Single edits to an antibody Fv against a Streptomyces peptidoglycan-binding domain

The starting design was an antibody Fv modelled against a peptidoglycan-binding domain-containing protein from an unclassified Streptomyces, possibly one domain of the full protein. Every structure and binding effect described here was computed, and none was measured.

Target: MTVIPSTSGVSAAGIEAQCSLVRASRDLGHAGMNPGTVDGIFGRNSQNAMREFQRWVNRTFGAGSVAEDGLPGPESWPYLRRFF

Starting design: VH: EVQLVQSGAEVKKPGASVKVSCKASGYPFELAQMHWVRQAPGQGLEWMGRIKILDDTKNYAQKFQGRVTMTRDTSISTAYMELSRLRSDDTAVYYCARGQMDYWGQGTLVTVSS VL: QSVLTQPPSVSEAPRQRVTISCSGSSSISDDDYFHWYQQLPGKAPKLLIYYDDGRYAGVSDRFSGSKSGTSASLAISGLQSEDEADYYCAASDKSTNTTVFGGGTKLTVL

In silico complex, binder last:
């Protein structure tokens, strides 16, 4: 998956990213990464969770690994895939 | 256990090039970055640049633009830094350091002398 | 043309507190992150503080970092002889994905 999810409608990318964030929240013990309901709508809760994940990526793999913008783009998806 | 093992010391003449290698183990090499930092004798740390291993993106300090090239070979978990048109003030210890610069190689002394 | 300026040296007595400053030039944004490294003689640098105030794993709580605008500070409390080292601040530029080190500060514990 390399597409940015819709922020207002249901999308497959939204579901996949939300599922990965739920797994990351559980596996890393980081409640702030939990987007809440997996509904495919990548709204504010999902974007906040994604931003926490991106901060974790940068702290783990080095500053500037990903943008901390709350949106899973091509540079963030490789890290999300570790939590499928 | 994380390890970064660098190639051995080099003696070069002015005008030559040097290529230092840094072999990584003990972590997911492809997901991290590699930084190169040098330190001249008795001097401070000088950041040269970094390479994102995942997508081959490079960012160099302005001072080294046009003289430095950073590359990687993911099949052998190895990063490289090449510095061209060497001069005597390039004499330094050259370090590789992974992503958050929390683990550093042992350093490679490059001496540039006539 | 120092992008990050540190005092060349500081000294303080054992068990006291010292602060090492790191002043950013106009090229440093208030969005840039600061990091702090300790270097013992003959050793590679060791990460102490990252992302302005985050203590790296295993670093004593005697070390703390802070940021104000484009300047950063490292504070070391309860000074011990093993704290004698060179200390470097670094800043990571989000817009260019580059990093710069300060000139370093030699700490002496007298």
């Amino acid at each position: 998956m390399t597409v940015i999810p819709s922020t207002s409608g249901v999308s497959a990318a939204g579901i996949e990213a939300q599922c990965s964030l739920v797994r990351a929240s559980r596996d890393l013990g980081h409640a702030g990464m939990n987007p809440g309901t997996v509904d495919g709508i990548f709204g504010r809760n999902s974007q906040n969770a994604m931003r926490e994940f991106q901060r974790w990526v940068n702290r783990t793999f080095g500053a500037g690994s990903v943008a901390e913008d709350g949106l899973p783009g091509p540079e963030s998806w490789p890290y999300l895939r570790r939590f499928f | 256990e994380v390890q970064l093992v660098q190639s051995g010391a080099e003696v070069k003449k002015p005008g030559a090039s040097v290529k230092v290698s840094c072999k990584a183990s003990g972590y997911p090499f492809e997901l991290a970055q590699m930084h190169w930092v040098r330190q001249a004798p008795g001097q401070g740390l000088e950041w040269m640049g970094r390479i994102k291993i995942l997508d081959d993106t490079k960012n160099y300090a302005q001072k080294f633009q046009g003289r430095v090239t950073m590359t990687r070979d993911t099949s052998i978990s190895t990063a490289y830094m090449e510095l061209s048109r060497l001069r005597s003030d390039d004499t330094a210890v050259y370090y590789c350091a992974r992503g958050q610069m929390d683990y550093w190689g042992q350093g490679t002394l490059v001496t540039v002398s006539s | 043309q120092s992008v990050l300026t540190q005092p060349p040296s500081v000294s303080e007595a054992p068990r006291q507190r010292v602060t090492i400053s790191c002043s950013g030039s106009s090229s440093i944004s208030d969005d840039d992150y600061f990091h702090w490294y300790q270097q013992l003689p003959g050793k590679a640098p060791k990460l102490l503080i990252y992302y302005d105030d985050g203590r790296y794993a295993g670093v004593s709580d005697r070390f703390s970092g802070s940021k104000s605008g484009t300047s950063a500070s490292l504070a070391i409390s309860g000074l011990q002889s093993e704290d004698e080292a060179d200390y470097y601040c670094a800043a990571s530029d989000k817009s260019t994905n580059t990093t710069v080190f300060g000139g370093g500060t030699k700490l002496t514990v007298l």

Binder residues are marked HC (heavy chain) or LC (light chain) and numbered sequentially along each chain. The Fv sat across a helix end (target N58–F61), the following loop (G62–S65) and a second helical patch (P78, Y79, R82). HC L31 and L54 supplied nonpolar packing. HC Q33, R50, K52 and Q100 and LC Y51 hydrogen-bonded to the target backbone, and HC K52 also formed a salt bridge with target E75. Each mutant was compared with the parent, the best design up to that point.

Mutant 1. HC L54F replaced a CDR-H2 leucine that packed on target P78 and Y79. The edit was predicted to make the binder less sticky, and it was dropped. The phenylalanine kept only the P78 contact, and its rigid ring may have been too bulky for this spot.

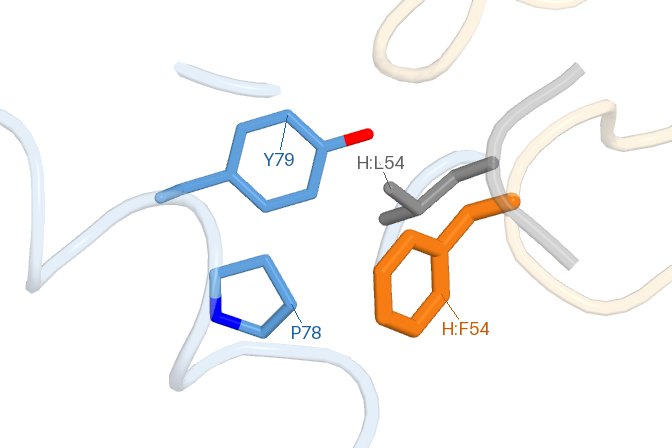
HC L54F beside target P78 and Y79, with the old side chain gray, the new one orange and target residues blue. In every panel, a dashed line is a polar contact in that particular model; a bond that most other predictions lack is treated as absent in the text.

Mutant 2. LC Y51W changed a CDR-L2 tyrosine that hydrogen-bonded to the target N58 backbone and packed on R59. All told, predicted binding was about the same, and the parent stayed. Tryptophan packed on target N58, R59 and A63, so broader contact may have offset the lost bond.

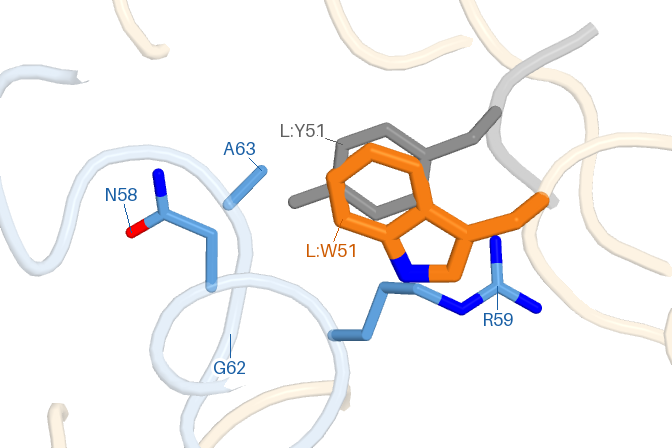
LC Y51W with target N58, R59, G62 and A63.

Mutant 3. HC G99Y altered a CDR-H3 glycine that grazed target F61, G62 and A63. The computed verdict was an impaired binder, which was set aside. Tyrosine packed on target T60 and F61, while HC E30 gained a salt bridge with R82 and HC L31 reached F83. These gains did not explain the decline, though a large ring may have disturbed the close fit that glycine allowed.

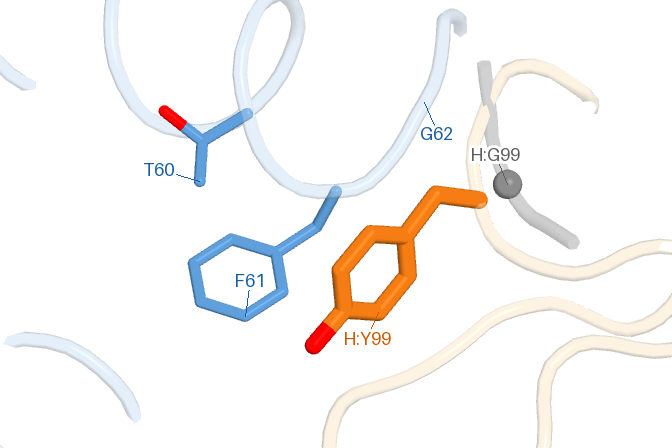
HC G99Y with target T60, F61 and G62.

Mutant 4. HC L31R replaced the CDR-H1 leucine that packed on target F61, Y79 and R82 and bonded to Y79 through its backbone. The edit left the binder far less sticky in the prediction and was rejected. No reliable pose emerged. A positive charge beside target R82 and two aromatic rings was plausibly unfavorable.

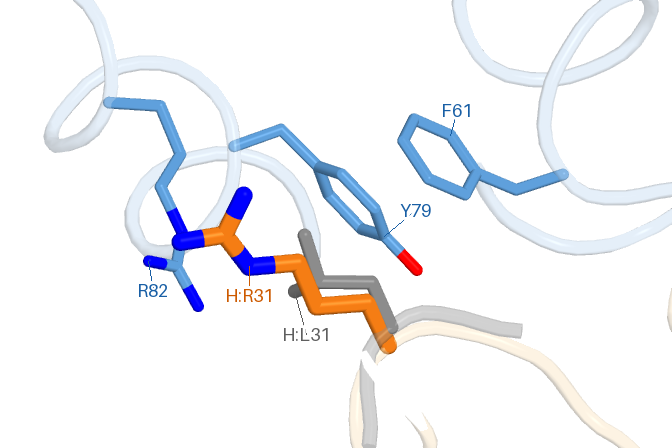
HC L31R laid onto the parent's pose, with target F61, Y79 and R82.

Mutant 5. LC S92Q lengthened a CDR-L3 serine that only brushed target A63. The variant was expected to bind much as the parent did and was not kept. Glutamine packed on A63 and hydrogen-bonded to its backbone, perhaps only repaying the cost of taking an amide out of water.

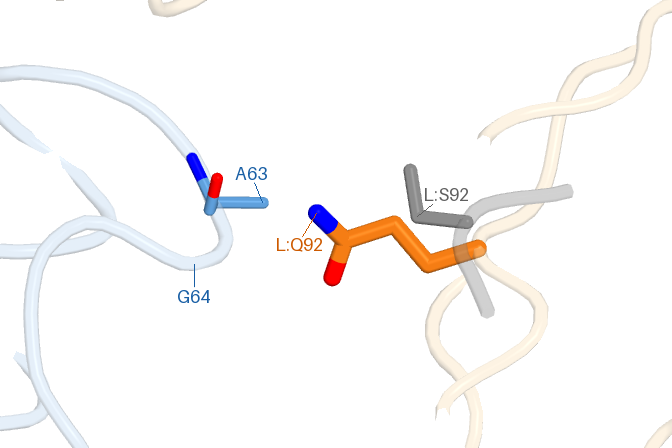
LC S92Q with target A63 and G64.

Mutant 6. HC L31E put an acid in place of the leucine lying against target F61, Y79 and R82. The modelled verdict was a severely impaired binder, and leucine stayed. The complex could not be placed with confidence. Since both charges had now fared badly, this parent may have relied on nonpolar packing here.

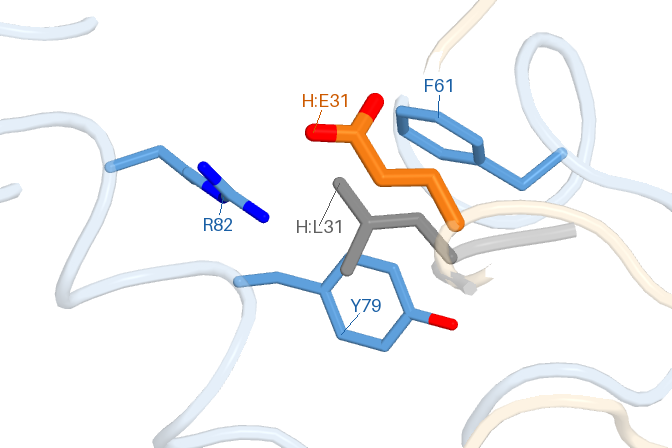
HC L31E laid onto the parent's pose, with target F61, Y79 and R82.

Mutant 7. LC S92F placed a ring where serine had scarcely met target A63. The edit rendered the binder stickier in the model, and this mutant became the parent. Phenylalanine packed on target A63 and G64, and HC Q100 gained packing on T60. Such small residues leave the target loop exposed, probably offering a good seat for a flat ring.

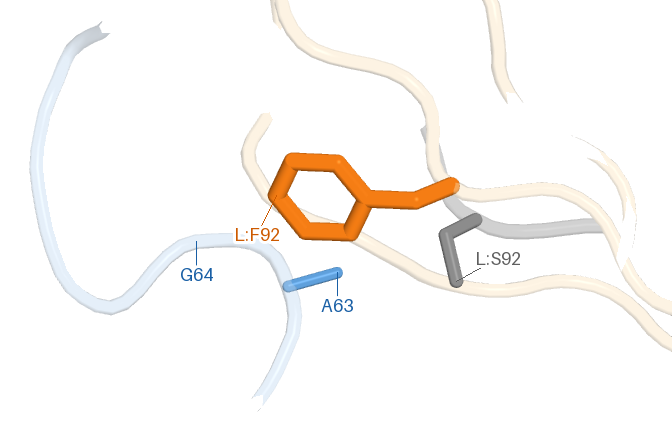
LC S92F with target A63 and G64.

Mutant 8. LC Y33I replaced a CDR-L1 tyrosine that hydrogen-bonded to target E68. Overall, the variant was predicted to bind more strongly and was carried forward. Isoleucine made no lasting target contact, HC K52 lost packing on target S65, and LC Y51 lost its bond to the N58 backbone. These losses offered no explanation for the gain.

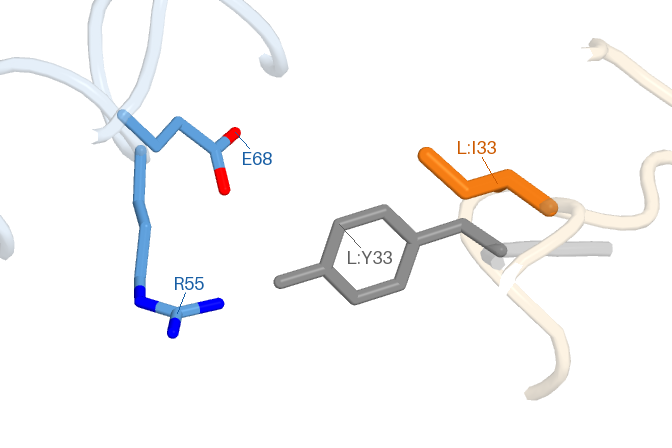
LC Y33I with target R55 and E68.

Mutant 9. HC Q100N shortened a CDR-H3 glutamine that, in this parent, packed on target G62. The prediction was an improved binder, which became the new parent. Asparagine kept that packing and hydrogen-bonded to the backbones of target N58, R59 and A63. HC A32 gained packing on target F61, and HC Q33 gained a backbone-to-backbone bond with F61 and packing on G62, although HC R50 lost its bond to the G64 backbone. The shorter amide probably matched the exposed backbone at the helix end and let CDR-H1 settle closer.

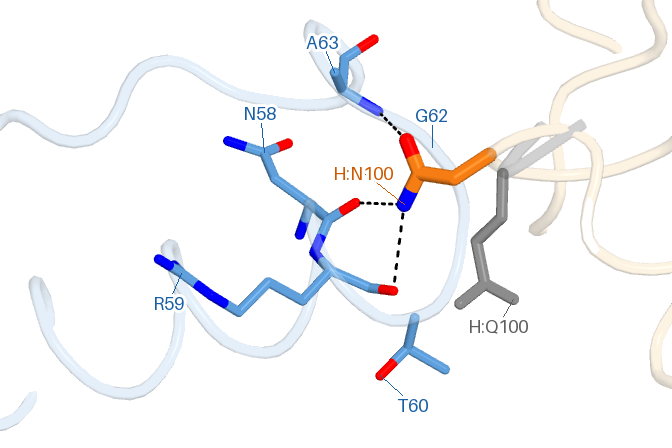
HC Q100N with target N58, R59, T60, G62 and A63.

Mutant 10. LC G54S added a hydroxyl at a CDR-L2 position with no persistent target contact. Predicted stickiness was essentially unchanged, so glycine stayed. Serine hydrogen-bonded to target R59, but a peripheral bond competing with water was probably worth little.

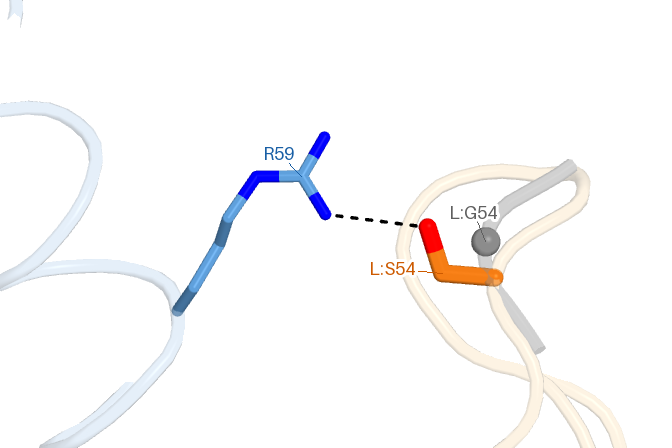
LC G54S with target R59.

Mutant 11. HC L31E was made again in the current parent, where leucine still contacted target F61, Y79 and R82. On balance, the variant was computed to bind no differently, and it was not adopted. Glutamate kept the packing and the backbone bond to Y79 and added a salt bridge with R82. The contrast with mutant 6 suggested that the intervening edits had secured the pose enough to tolerate the acid.

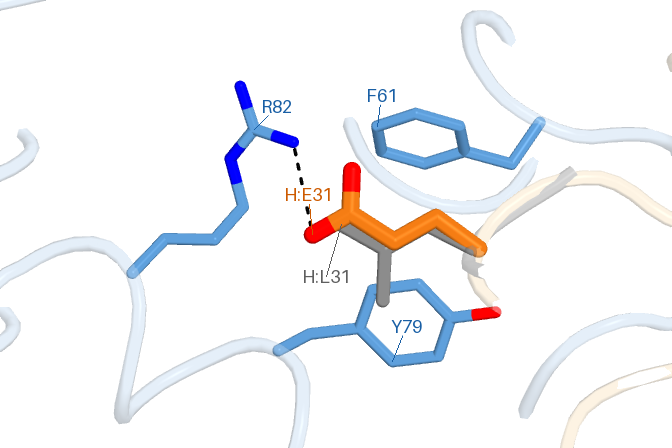
HC L31E with target F61, Y79 and R82.

Mutant 12. HC L54V trimmed the leucine resting on target P78 and Y79. The predicted verdict was an equivalent binder, and the parent stood. Valine packed only on P78, as phenylalanine had, so losing Y79 alone seemed unlikely to explain mutant 1, although the parents differed.

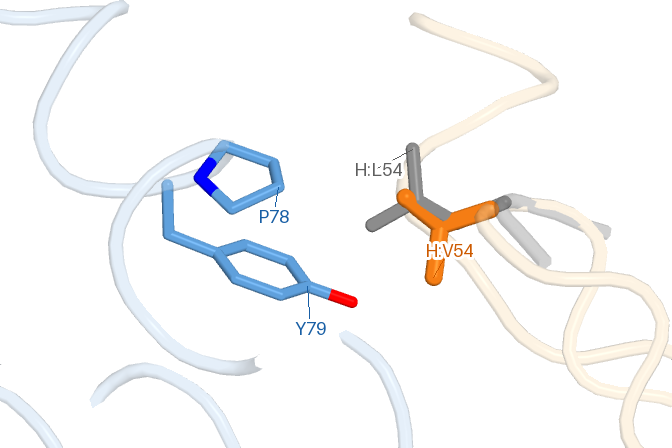
HC L54V with target P78 and Y79.

Mutant 13. HC P28F replaced a CDR-H1 proline that packed on target R82. The edit made the binder neither more nor less sticky in the model and was not retained. Phenylalanine also packed on R82, and its extra surface found no new partner.

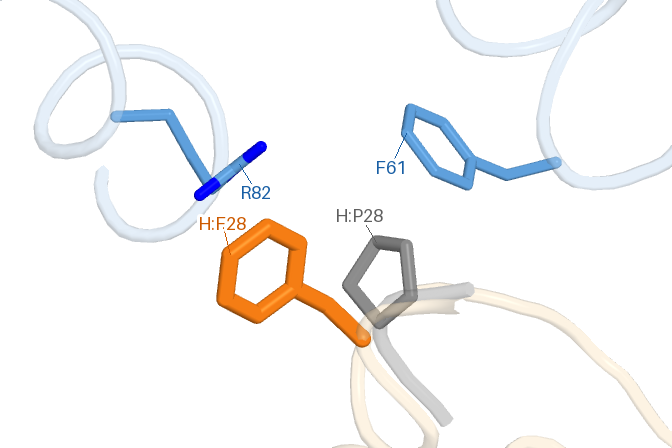
HC P28F with target F61 and R82.

Mutant 14. LC F92Y added a hydroxyl to the ring covering target A63 and G64. All told, expected binding was similar, and phenylalanine stayed. Tyrosine packed only on A63, suggesting that an aromatic ring against that residue was the useful feature.

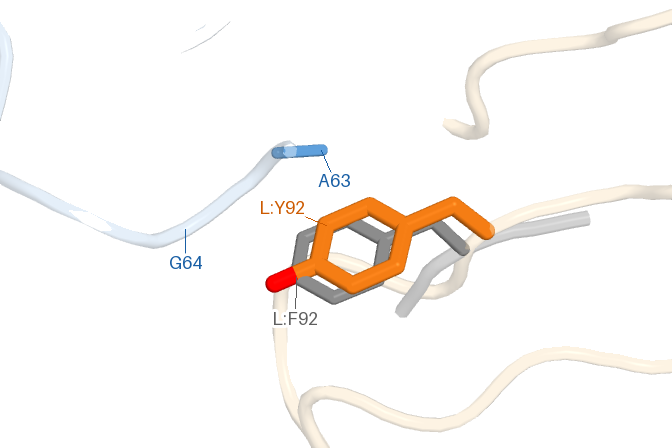
LC F92Y with target A63 and G64.

Mutant 15. HC P28N put a small polar side chain where proline met target R82. The computed verdict was a comparable binder, leaving the parent in place. Asparagine held no regular target contact, so packing from this position apparently contributed little.

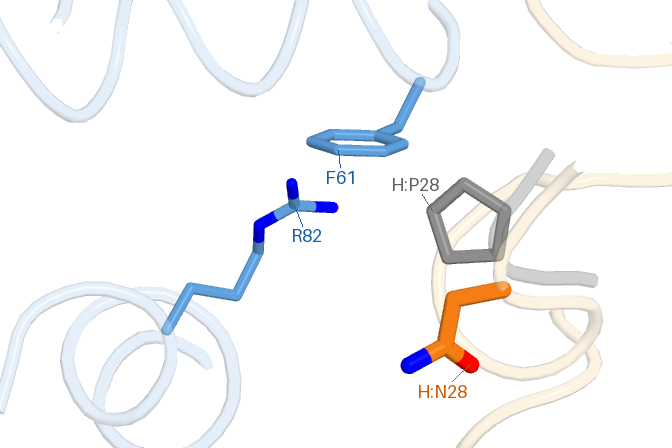
HC P28N with target F61 and R82.

Mutant 16. HC L54N swapped the leucine on target P78 and Y79 for a polar residue of similar size. Modelled stickiness hardly moved, and leucine was retained. Asparagine only skimmed both residues, implying that this parent did not depend on their packing with HC 54.

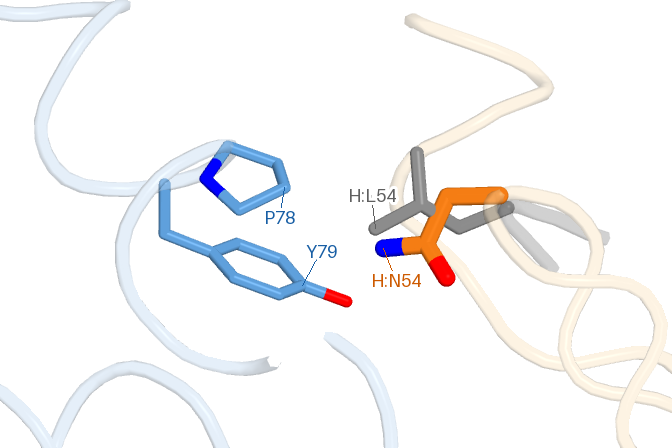
HC L54N with target P78 and Y79.

Mutant 17. HC K52Q neutralized a CDR-H2 lysine that packed on target S65, bonded to its backbone and formed a salt bridge with E75. The variant was predicted to bind about as strongly and was not taken forward. Glutamine kept the S65 packing and hydrogen-bonded to target Y79, which may have compensated for the two lost polar contacts.

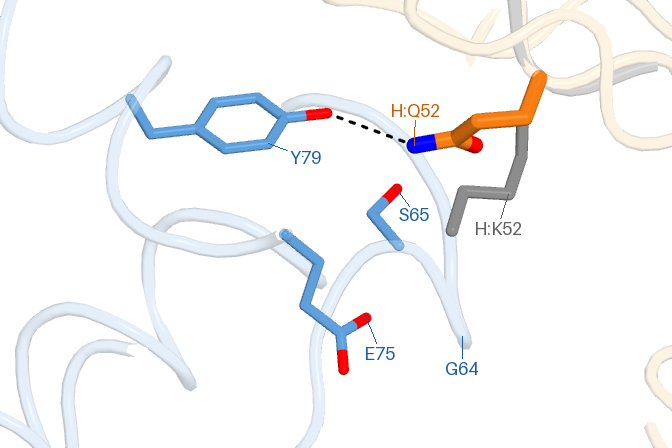
HC K52Q with target G64, S65, E75 and Y79.

The best design was mutant 9, carrying LC S92F, LC Y33I and HC Q100N. It was predicted to bind far better than the starting design, with a confidently modelled interface.

Final design: VH: EVQLVQSGAEVKKPGASVKVSCKASGYPFELAQMHWVRQAPGQGLEWMGRIKILDDTKNYAQKFQGRVTMTRDTSISTAYMELSRLRSDDTAVYYCARGNMDYWGQGTLVTVSS VL: QSVLTQPPSVSEAPRQRVTISCSGSSSISDDDIFHWYQQLPGKAPKLLIYYDDGRYAGVSDRFSGSKSGTSASLAISGLQSEDEADYYCAAFDKSTNTTVFGGGTKLTVL

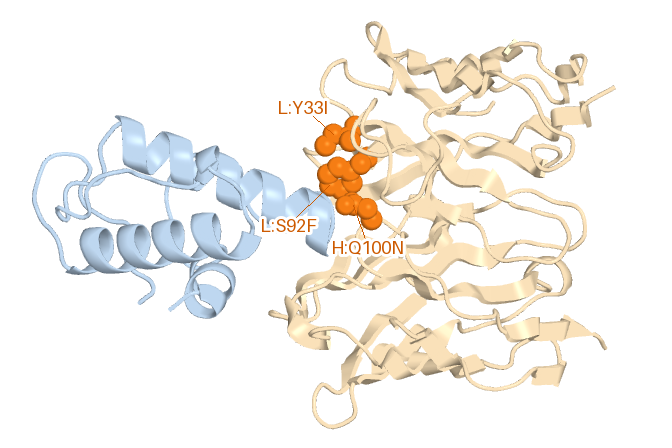
The final complex, with the target pale blue, the binder pale orange and side chains that differ from the start as orange spheres.

The predictions favored a close fit around target N58–S65. They preferred a short amide at HC 100 to bond with the exposed backbone, and an aromatic ring at LC 92 over target A63. HC Q33 also bonded extensively to this stretch, although it was never varied. Either tyrosine or tryptophan served at LC 51, and isoleucine was favored over tyrosine at LC 33 despite losing the bond to target E68.

On the target patch of F61, Y79 and R82, leucine at HC 31 was the safest predicted choice. Arginine there was strongly disfavored in the starting design, and glutamate was tolerated only in the improved one. HC 28, 52 and 54 accepted substitutions in that later parent without predicted gain. The predictions argued against bulky rings at HC 54 and HC 99, and against expecting an added hydrogen bond or salt bridge alone to strengthen binding.